Interviewer: This site mixes greasy helical side chains, charged groups and stretches of loop, so a binder has to cover the grease without burying polar atoms unpartnered. The target is a DUF6665 family protein from Rhizobium, possibly just one domain of it, and the binder is a nanobody.

Target: MLKGRHLGRQGRRAEAALAKLAAWSSDNHHQIDRTTLLDDASQAVWALFIQREICGLRNNREVIDRYQIPGEVLVRLGATRR

Starting nanobody: EVQLVESGGGLVQPGGSLRLSCAASGYTDSIFRMGWYRQAPGKGREFVAAILWDGTTAYADSVKGRFTISRDNSKNTVYLQMNSLRAEDTAVYYCAALLLPSLGQLYWGQGTQVTVSS

Predicted complex (target, then binder):
Amino acid sequence: MLKGRHLGRQGRRAEAALAKLAAWSSDNHHQIDRTTLLDDASQAVWALFIQREICGLRNNREVIDRYQIPGEVLVRLGATRR
Amino acid sequence: EVQLVESGGGLVQPGGSLRLSCAASGYTDSIFRMGWYRQAPGKGREFVAAILWDGTTAYADSVKGRFTISRDNSKNTVYLQMNSLRAEDTAVYYCAALLLPSLGQLYWGQGTQVTVSS
């Protein structure tokens, strides 16, 4: 498995954001909003895919499978301006 | 590679409806996601709606409940049904696609103008 320094950081950011989304519960404590976690995960995955393309790694289908990226994250890739 | 052509824009009164279409041609087997963005004068492009190859959809909060994205797989065409239109929906609407294998670049159509004015 080939990972550069930048791809490693973006991969860890995506894993962390996906883990926070997966751990979300419907608890009424308002410290964590699921929509925010979903947007954060989509942004982190989007950044990872862009960086992989810059580095010449163009099989992001395998990344989806490896990180078990949900469709609700994938449908929102590139959705936010920031 | 893949070409995206939008149609269906126009002038409509507040409360009215429009249906946008985006036809994809070329190597369409690579299409992973299609969607719509819009750009109002003096603003950046903002996400409106998207649909994945498996039918999963998403909408911007500002259009949820008013806009519906759908797809005709046999024609490689997506539609945006826009109901209850408001002045703030005025923008150029762009079709956008994510393509396999990279998924890290958006491919854009040329845009279609939607103007909501009384």

Designer: All structures and binding outcomes here are predictions from modelled interfaces, not measurements. Numbering runs sequentially along each chain, with no antibody scheme. Mutated residues are always the nanobody's, and each variant is compared with the working design, the best so far.

Interviewer: What do F32W, R33M and Y59L do? In CDR1, F32 rests on target I64 and L74, while R33 touches V75 and hydrogen-bonds to the backbone of V75 and L77. Y59, in CDR2, grazes R76.

Designer: Predicted affinity falls sharply, and no reliable binding mode emerges. Methionine cannot replace arginine's hydrogen bonds, which is one plausible cause among three changes.

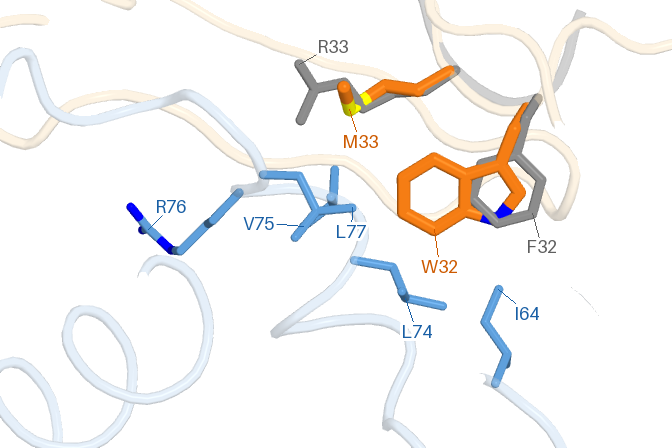
F32W and R33M near target I64 and L74 to L77, with old side chains gray, new ones orange and target residues blue. Here and below, any dashes link polar atoms that lie close in one sampled model; the text follows the consensus of the predictions, so the two can differ.

Interviewer: And R33K, Y59E and L98Y? L98, in CDR3, sits against target W46 and L77.

Designer: A large predicted loss, with the placement uncertain. Lysine keeps the charge but lacks arginine's spread of hydrogen-bond donors, and tyrosine may crowd W46.

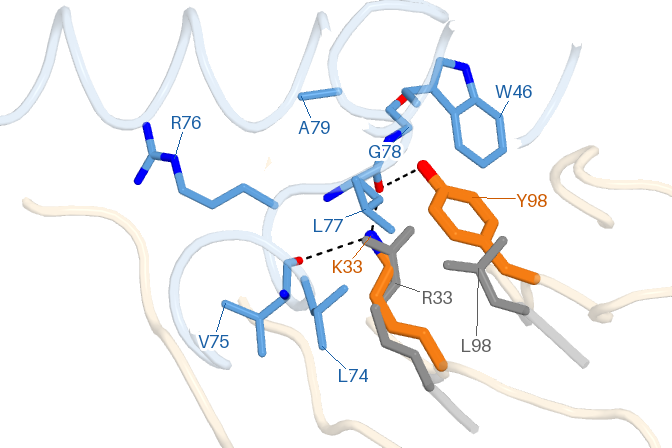
R33K and L98Y with target W46 and L74 to A79.

Interviewer: Suppose R33K comes with G104L, at a CDR3 glycine that skims target W46, F49, I50 and E53?

Designer: It comes out far behind in the prediction, without a settled pose. Lysine is again suspect, but there may also be no room for a side chain at 104.

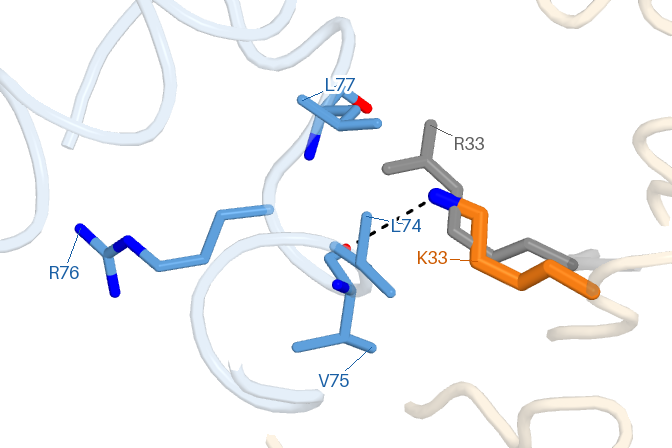
R33K beside target L74 to L77.

Interviewer: What about S102D and L106F in CDR3? S102 hydrogen-bonds to target E53 and, through its backbone, to N60. L106 leans on W46.

Designer: The pair is predicted to be severely damaging, and the model cannot place it reliably. Aspartate would face the acidic E53, so repulsion is a reasonable guess.

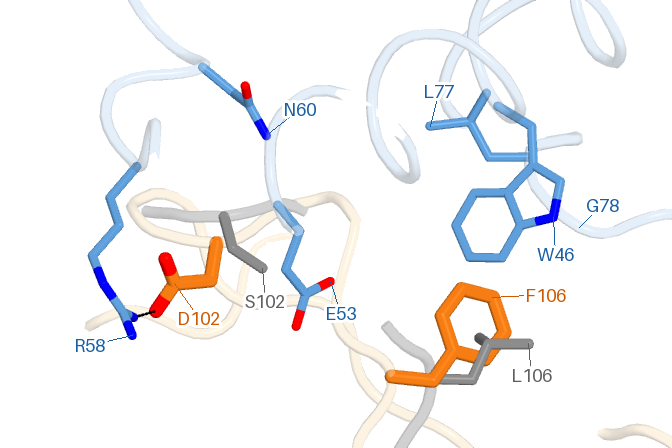
S102D and L106F with target W46, E53, R58 and N60.

Interviewer: Take R33T, L52F and S102A. L52, in CDR2, lies across target G71, L74 and V75, and the other two supply those hydrogen bonds.

Designer: Far inferior by the score, with no dependable complex. Threonine is probably too short to reach the target backbone, and alanine has no hydroxyl for E53.

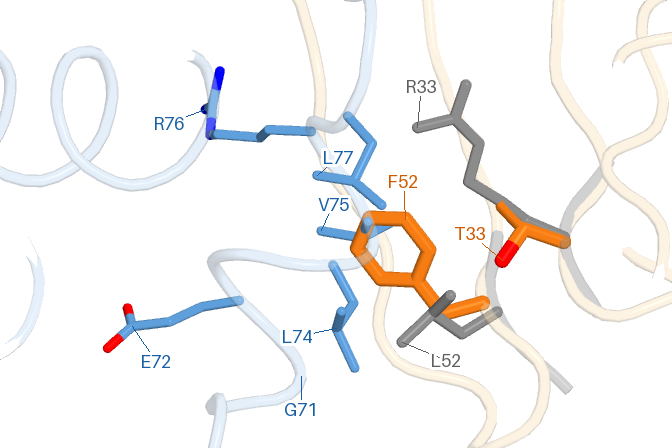
L52F and R33T near target G71, L74, V75 and L77.

Interviewer: How do A58I and L103R fare? CDR2's A58 touches target V75 and R76, and CDR3's L103 touches F49 and N60.

Designer: They are predicted to be tolerated, about level with the start, which stays the working design. The pose changes, though: I58 meets G71, L74 and V75, and R103 finds no lasting partner. That says little about whether either suits the original arrangement.

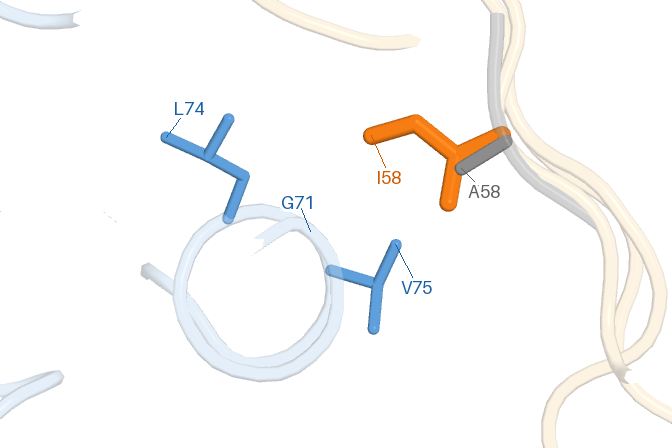
A58I with target G71, L74 and V75.

Interviewer: What of F32N and G104F? F32 covers target I64 and L74, and G104 lies close to F49 and its neighbours.

Designer: Predicted affinity drops steeply, leaving the pose unresolved. Asparagine gives up an oily contact, while phenylalanine may not fit in glycine's space.

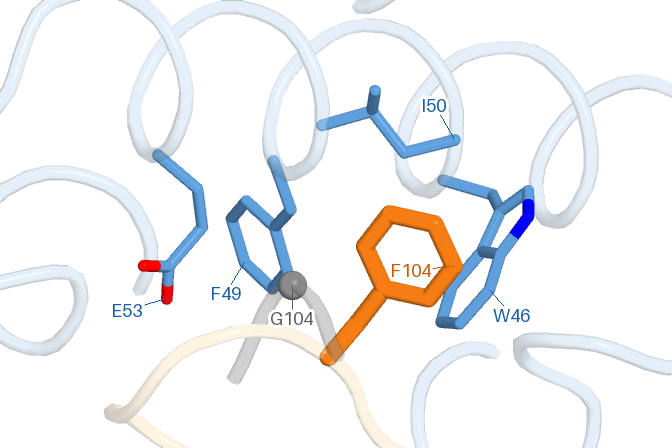
G104F beside target W46, F49, I50 and E53.

Interviewer: And L52F, T57E and L103M? L52 meets the target around V75, which CDR2's T57 only brushes, and L103 meets F49 and N60.

Designer: This one trails badly in the prediction, with no trustworthy pose. Both L52F variants lose, hinting that the ring is too bulky, though neither isolates it.

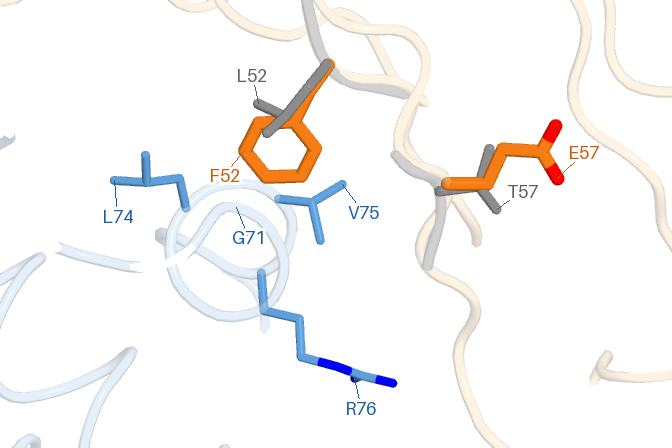
L52F and T57E near target G71, L74, V75 and R76.

Interviewer: What happens with T56M and S102R? T56, in CDR2, touches target V75, and S102 bonds to E53 and N60.

Designer: A predicted gain, and this becomes the working design. M56 reaches G71 and E72 as well as V75. R102 forms a salt bridge with E53, though it also lies against the like-charged R58. Wider coverage and charge pairing could each contribute.

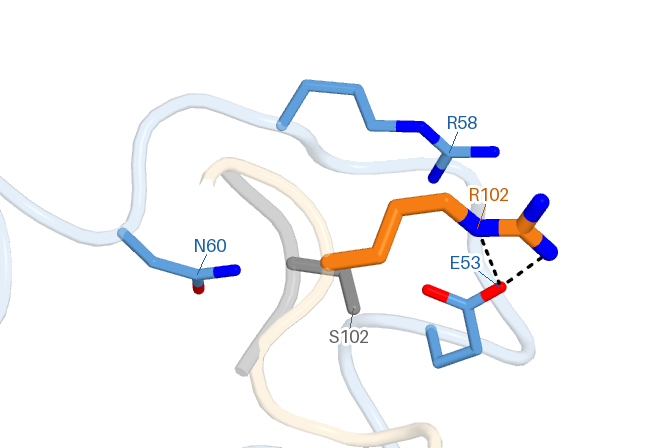
S102R with target E53, R58 and N60.

Interviewer: On that background, L52H, G104W and Q105H? L52 covers target G71, L74 and V75, while G104 and Q105 lightly touch the helix bearing W46 and E53.

Designer: The prediction shows a heavy loss and no clear binding mode. Histidine puts polarity on a greasy patch, and tryptophan probably overfills position 104.

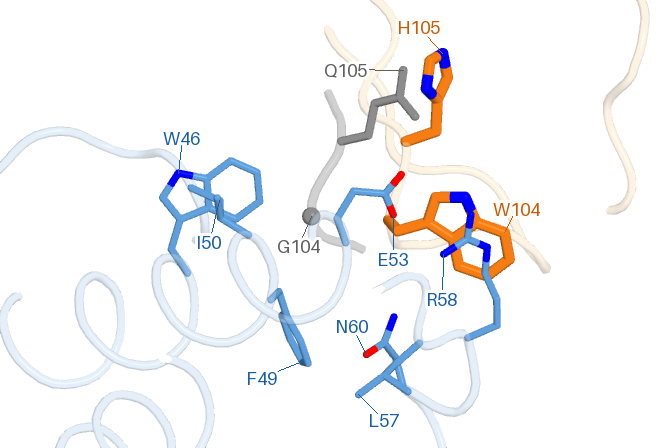
G104W and Q105H near target W46, F49, I50 and E53.

Interviewer: Then T57V and L103Y, where threonine grazes target V75 and leucine rests on F49 and N60?

Designer: Much inferior by the score, and the placement is unreliable. Valine is about threonine's size, so I suspect the larger tyrosine, but no contacts confirm that.

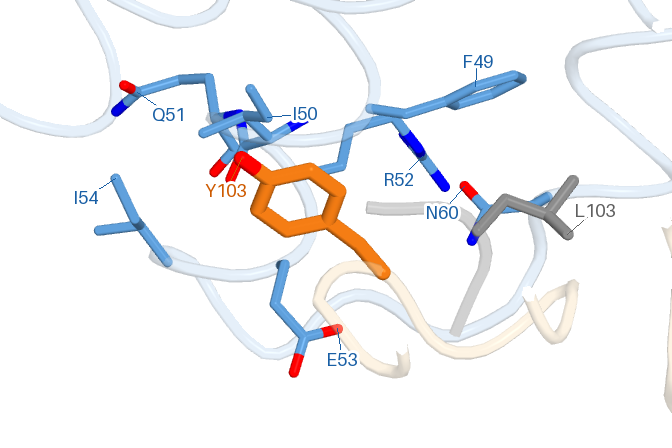
L103Y beside target F49 to I54 and N60.

Interviewer: What about R33S and R102I? One arginine holds the target backbone at V75 and L77, and the other pairs with E53.

Designer: Predicted affinity falls a long way. S33 makes no consistent contact, I102 touches E53 without a salt bridge, and the nanobody's L106 loses W46. Removing polar anchors on both sides probably loosens the whole interface.

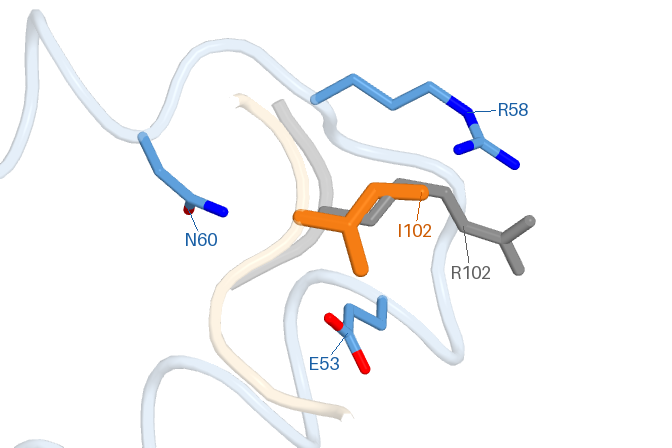
R102I with target E53, R58 and N60.

Interviewer: And R33Q with L106Q, replacing that backbone-binding arginine and the leucine on target W46?

Designer: These are predicted to be very damaging, with no convincing pose. Glutamine can donate hydrogen bonds, but it is shorter than arginine and a poorer partner than leucine for a tryptophan ring.

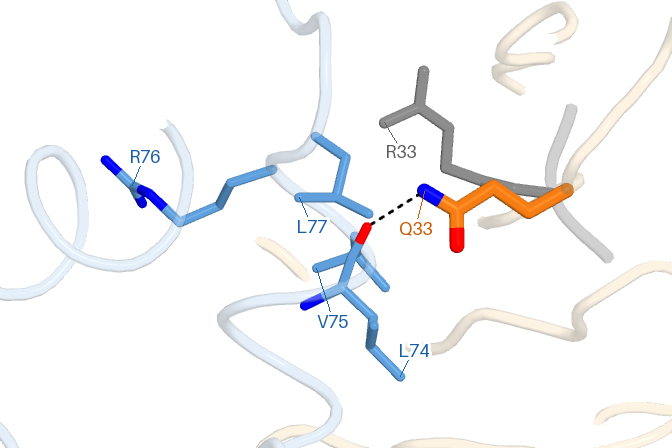
R33Q beside target L74 to L77.

Interviewer: How about L98M and P101Y in CDR3? L98 touches target W46 and L77. P101 touches R58 and now has a backbone hydrogen bond to N60.

Designer: The variant comes out ahead in the prediction and is carried forward. M98 keeps both contacts, Y101 stays on R58, and the backbone bond to N60 now comes from the nanobody's L100. Removing proline may let the loop settle differently.

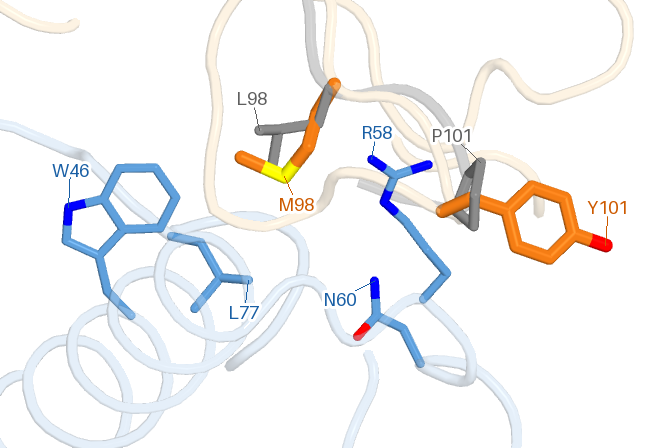
P101Y and L98M with target W46, R58, N60 and L77.

Interviewer: What do M56I, M98L and Y101S do? M56 spans target G71, E72 and V75, M98 meets W46 and L77, and Y101 meets R58.

Designer: Predicted affinity rises, making this the working design. I56 keeps G71 and V75, and the restored L98 keeps both its partners. S101 touches R58 and adds a backbone hydrogen bond to N60. That bond may help, and the aromatic ring appears dispensable.

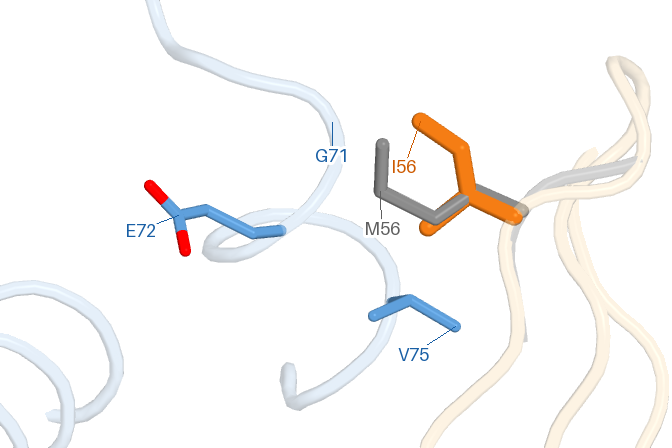
M56I with target G71, E72 and V75.

Interviewer: And L100D with L106W? L100's backbone bonds to target N60, and L106 lies on W46.

Designer: A large predicted loss. Yet D100 keeps the bond and gains a salt bridge with R61, while W106 touches both W46 and G78. The contacts don't explain it, though stripping water from aspartate or fitting tryptophan could be costly.

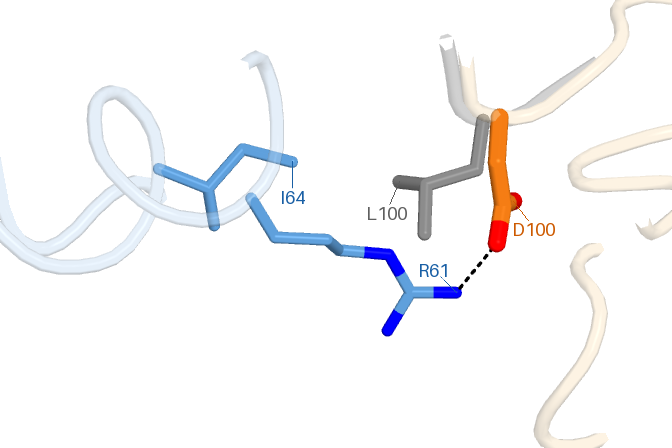
L100D near target R61 and I64.

Interviewer: What of R33I, L52V and R102G? The old residues hold the target's V75 and L77 backbone, the patch around L74, and E53, respectively.

Designer: It is far inferior by the score, and no firm pose appears. Both arginines' polar contacts are removed and the leucine is shortened, so the blame cannot be divided.

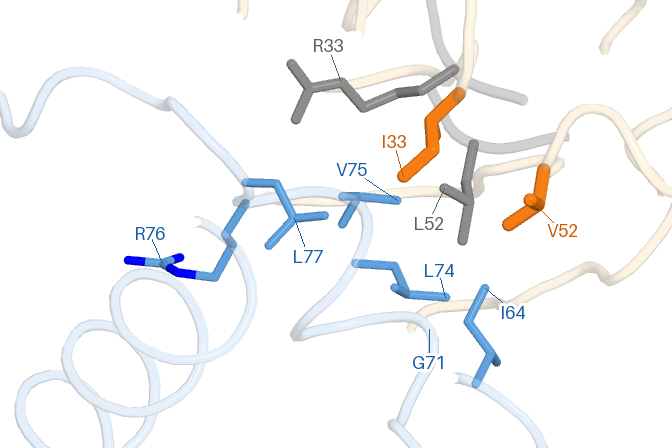
R33I and L52V near target G71 and L74 to L77.

Interviewer: And A50L with R102S? A50, in CDR2, just reaches target V75, and R102 pairs with E53.

Designer: It finishes well behind in the prediction, with its position in doubt. The starting design docks with serine at 102, so crowding by leucine is plausible, on top of the lost salt bridge.

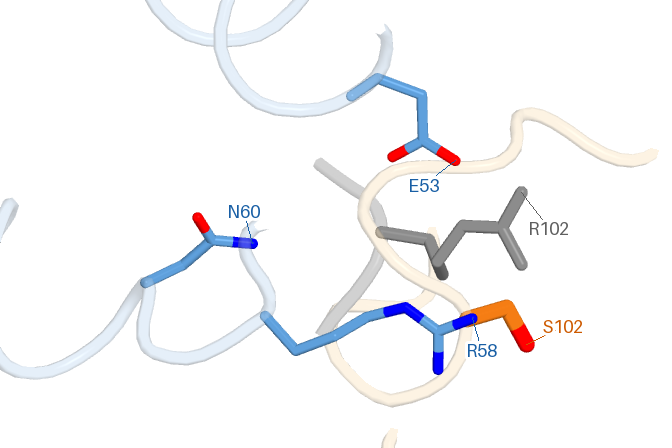
R102S with target E53, R58 and N60.

Interviewer: Which design is best overall?

Designer: The one carrying T56I, P101S and S102R relative to the start. It is far superior by the score, and its modelled interface is confident.

Final nanobody: EVQLVESGGGLVQPGGSLRLSCAASGYTDSIFRMGWYRQAPGKGREFVAAILWDGITAYADSVKGRFTISRDNSKNTVYLQMNSLRAEDTAVYYCAALLLSRLGQLYWGQGTQVTVSS

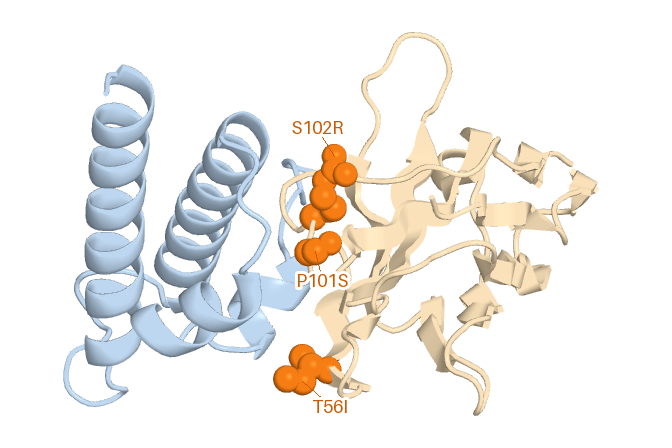
The final complex, with the target pale blue, the nanobody pale orange and side chains that differ from the start as orange spheres.

Interviewer: So what does this target want from a binder?

Designer: The predictions favor arginine at nanobody position 33, bonding to the target backbone at V75 and L77, with framework Y37 bonding to G78. Around that, they favor nonpolar cover: F32, L52 and I56 over the target's I64, G71, L74 and V75, L98 and L106 on W46, and L103 on F49. In CDR3 they favor arginine at 102 facing E53, and backbone hydrogen bonds from 100 and 101 to N60.

They disfavor replacing R33 or L52, enlarging G104 or A50, putting acid at 100 or 102, and swapping L106 for an aromatic or polar residue. Every variant changes several positions, so these are patterns rather than isolated effects, and even an added salt bridge does not guarantee a predicted gain.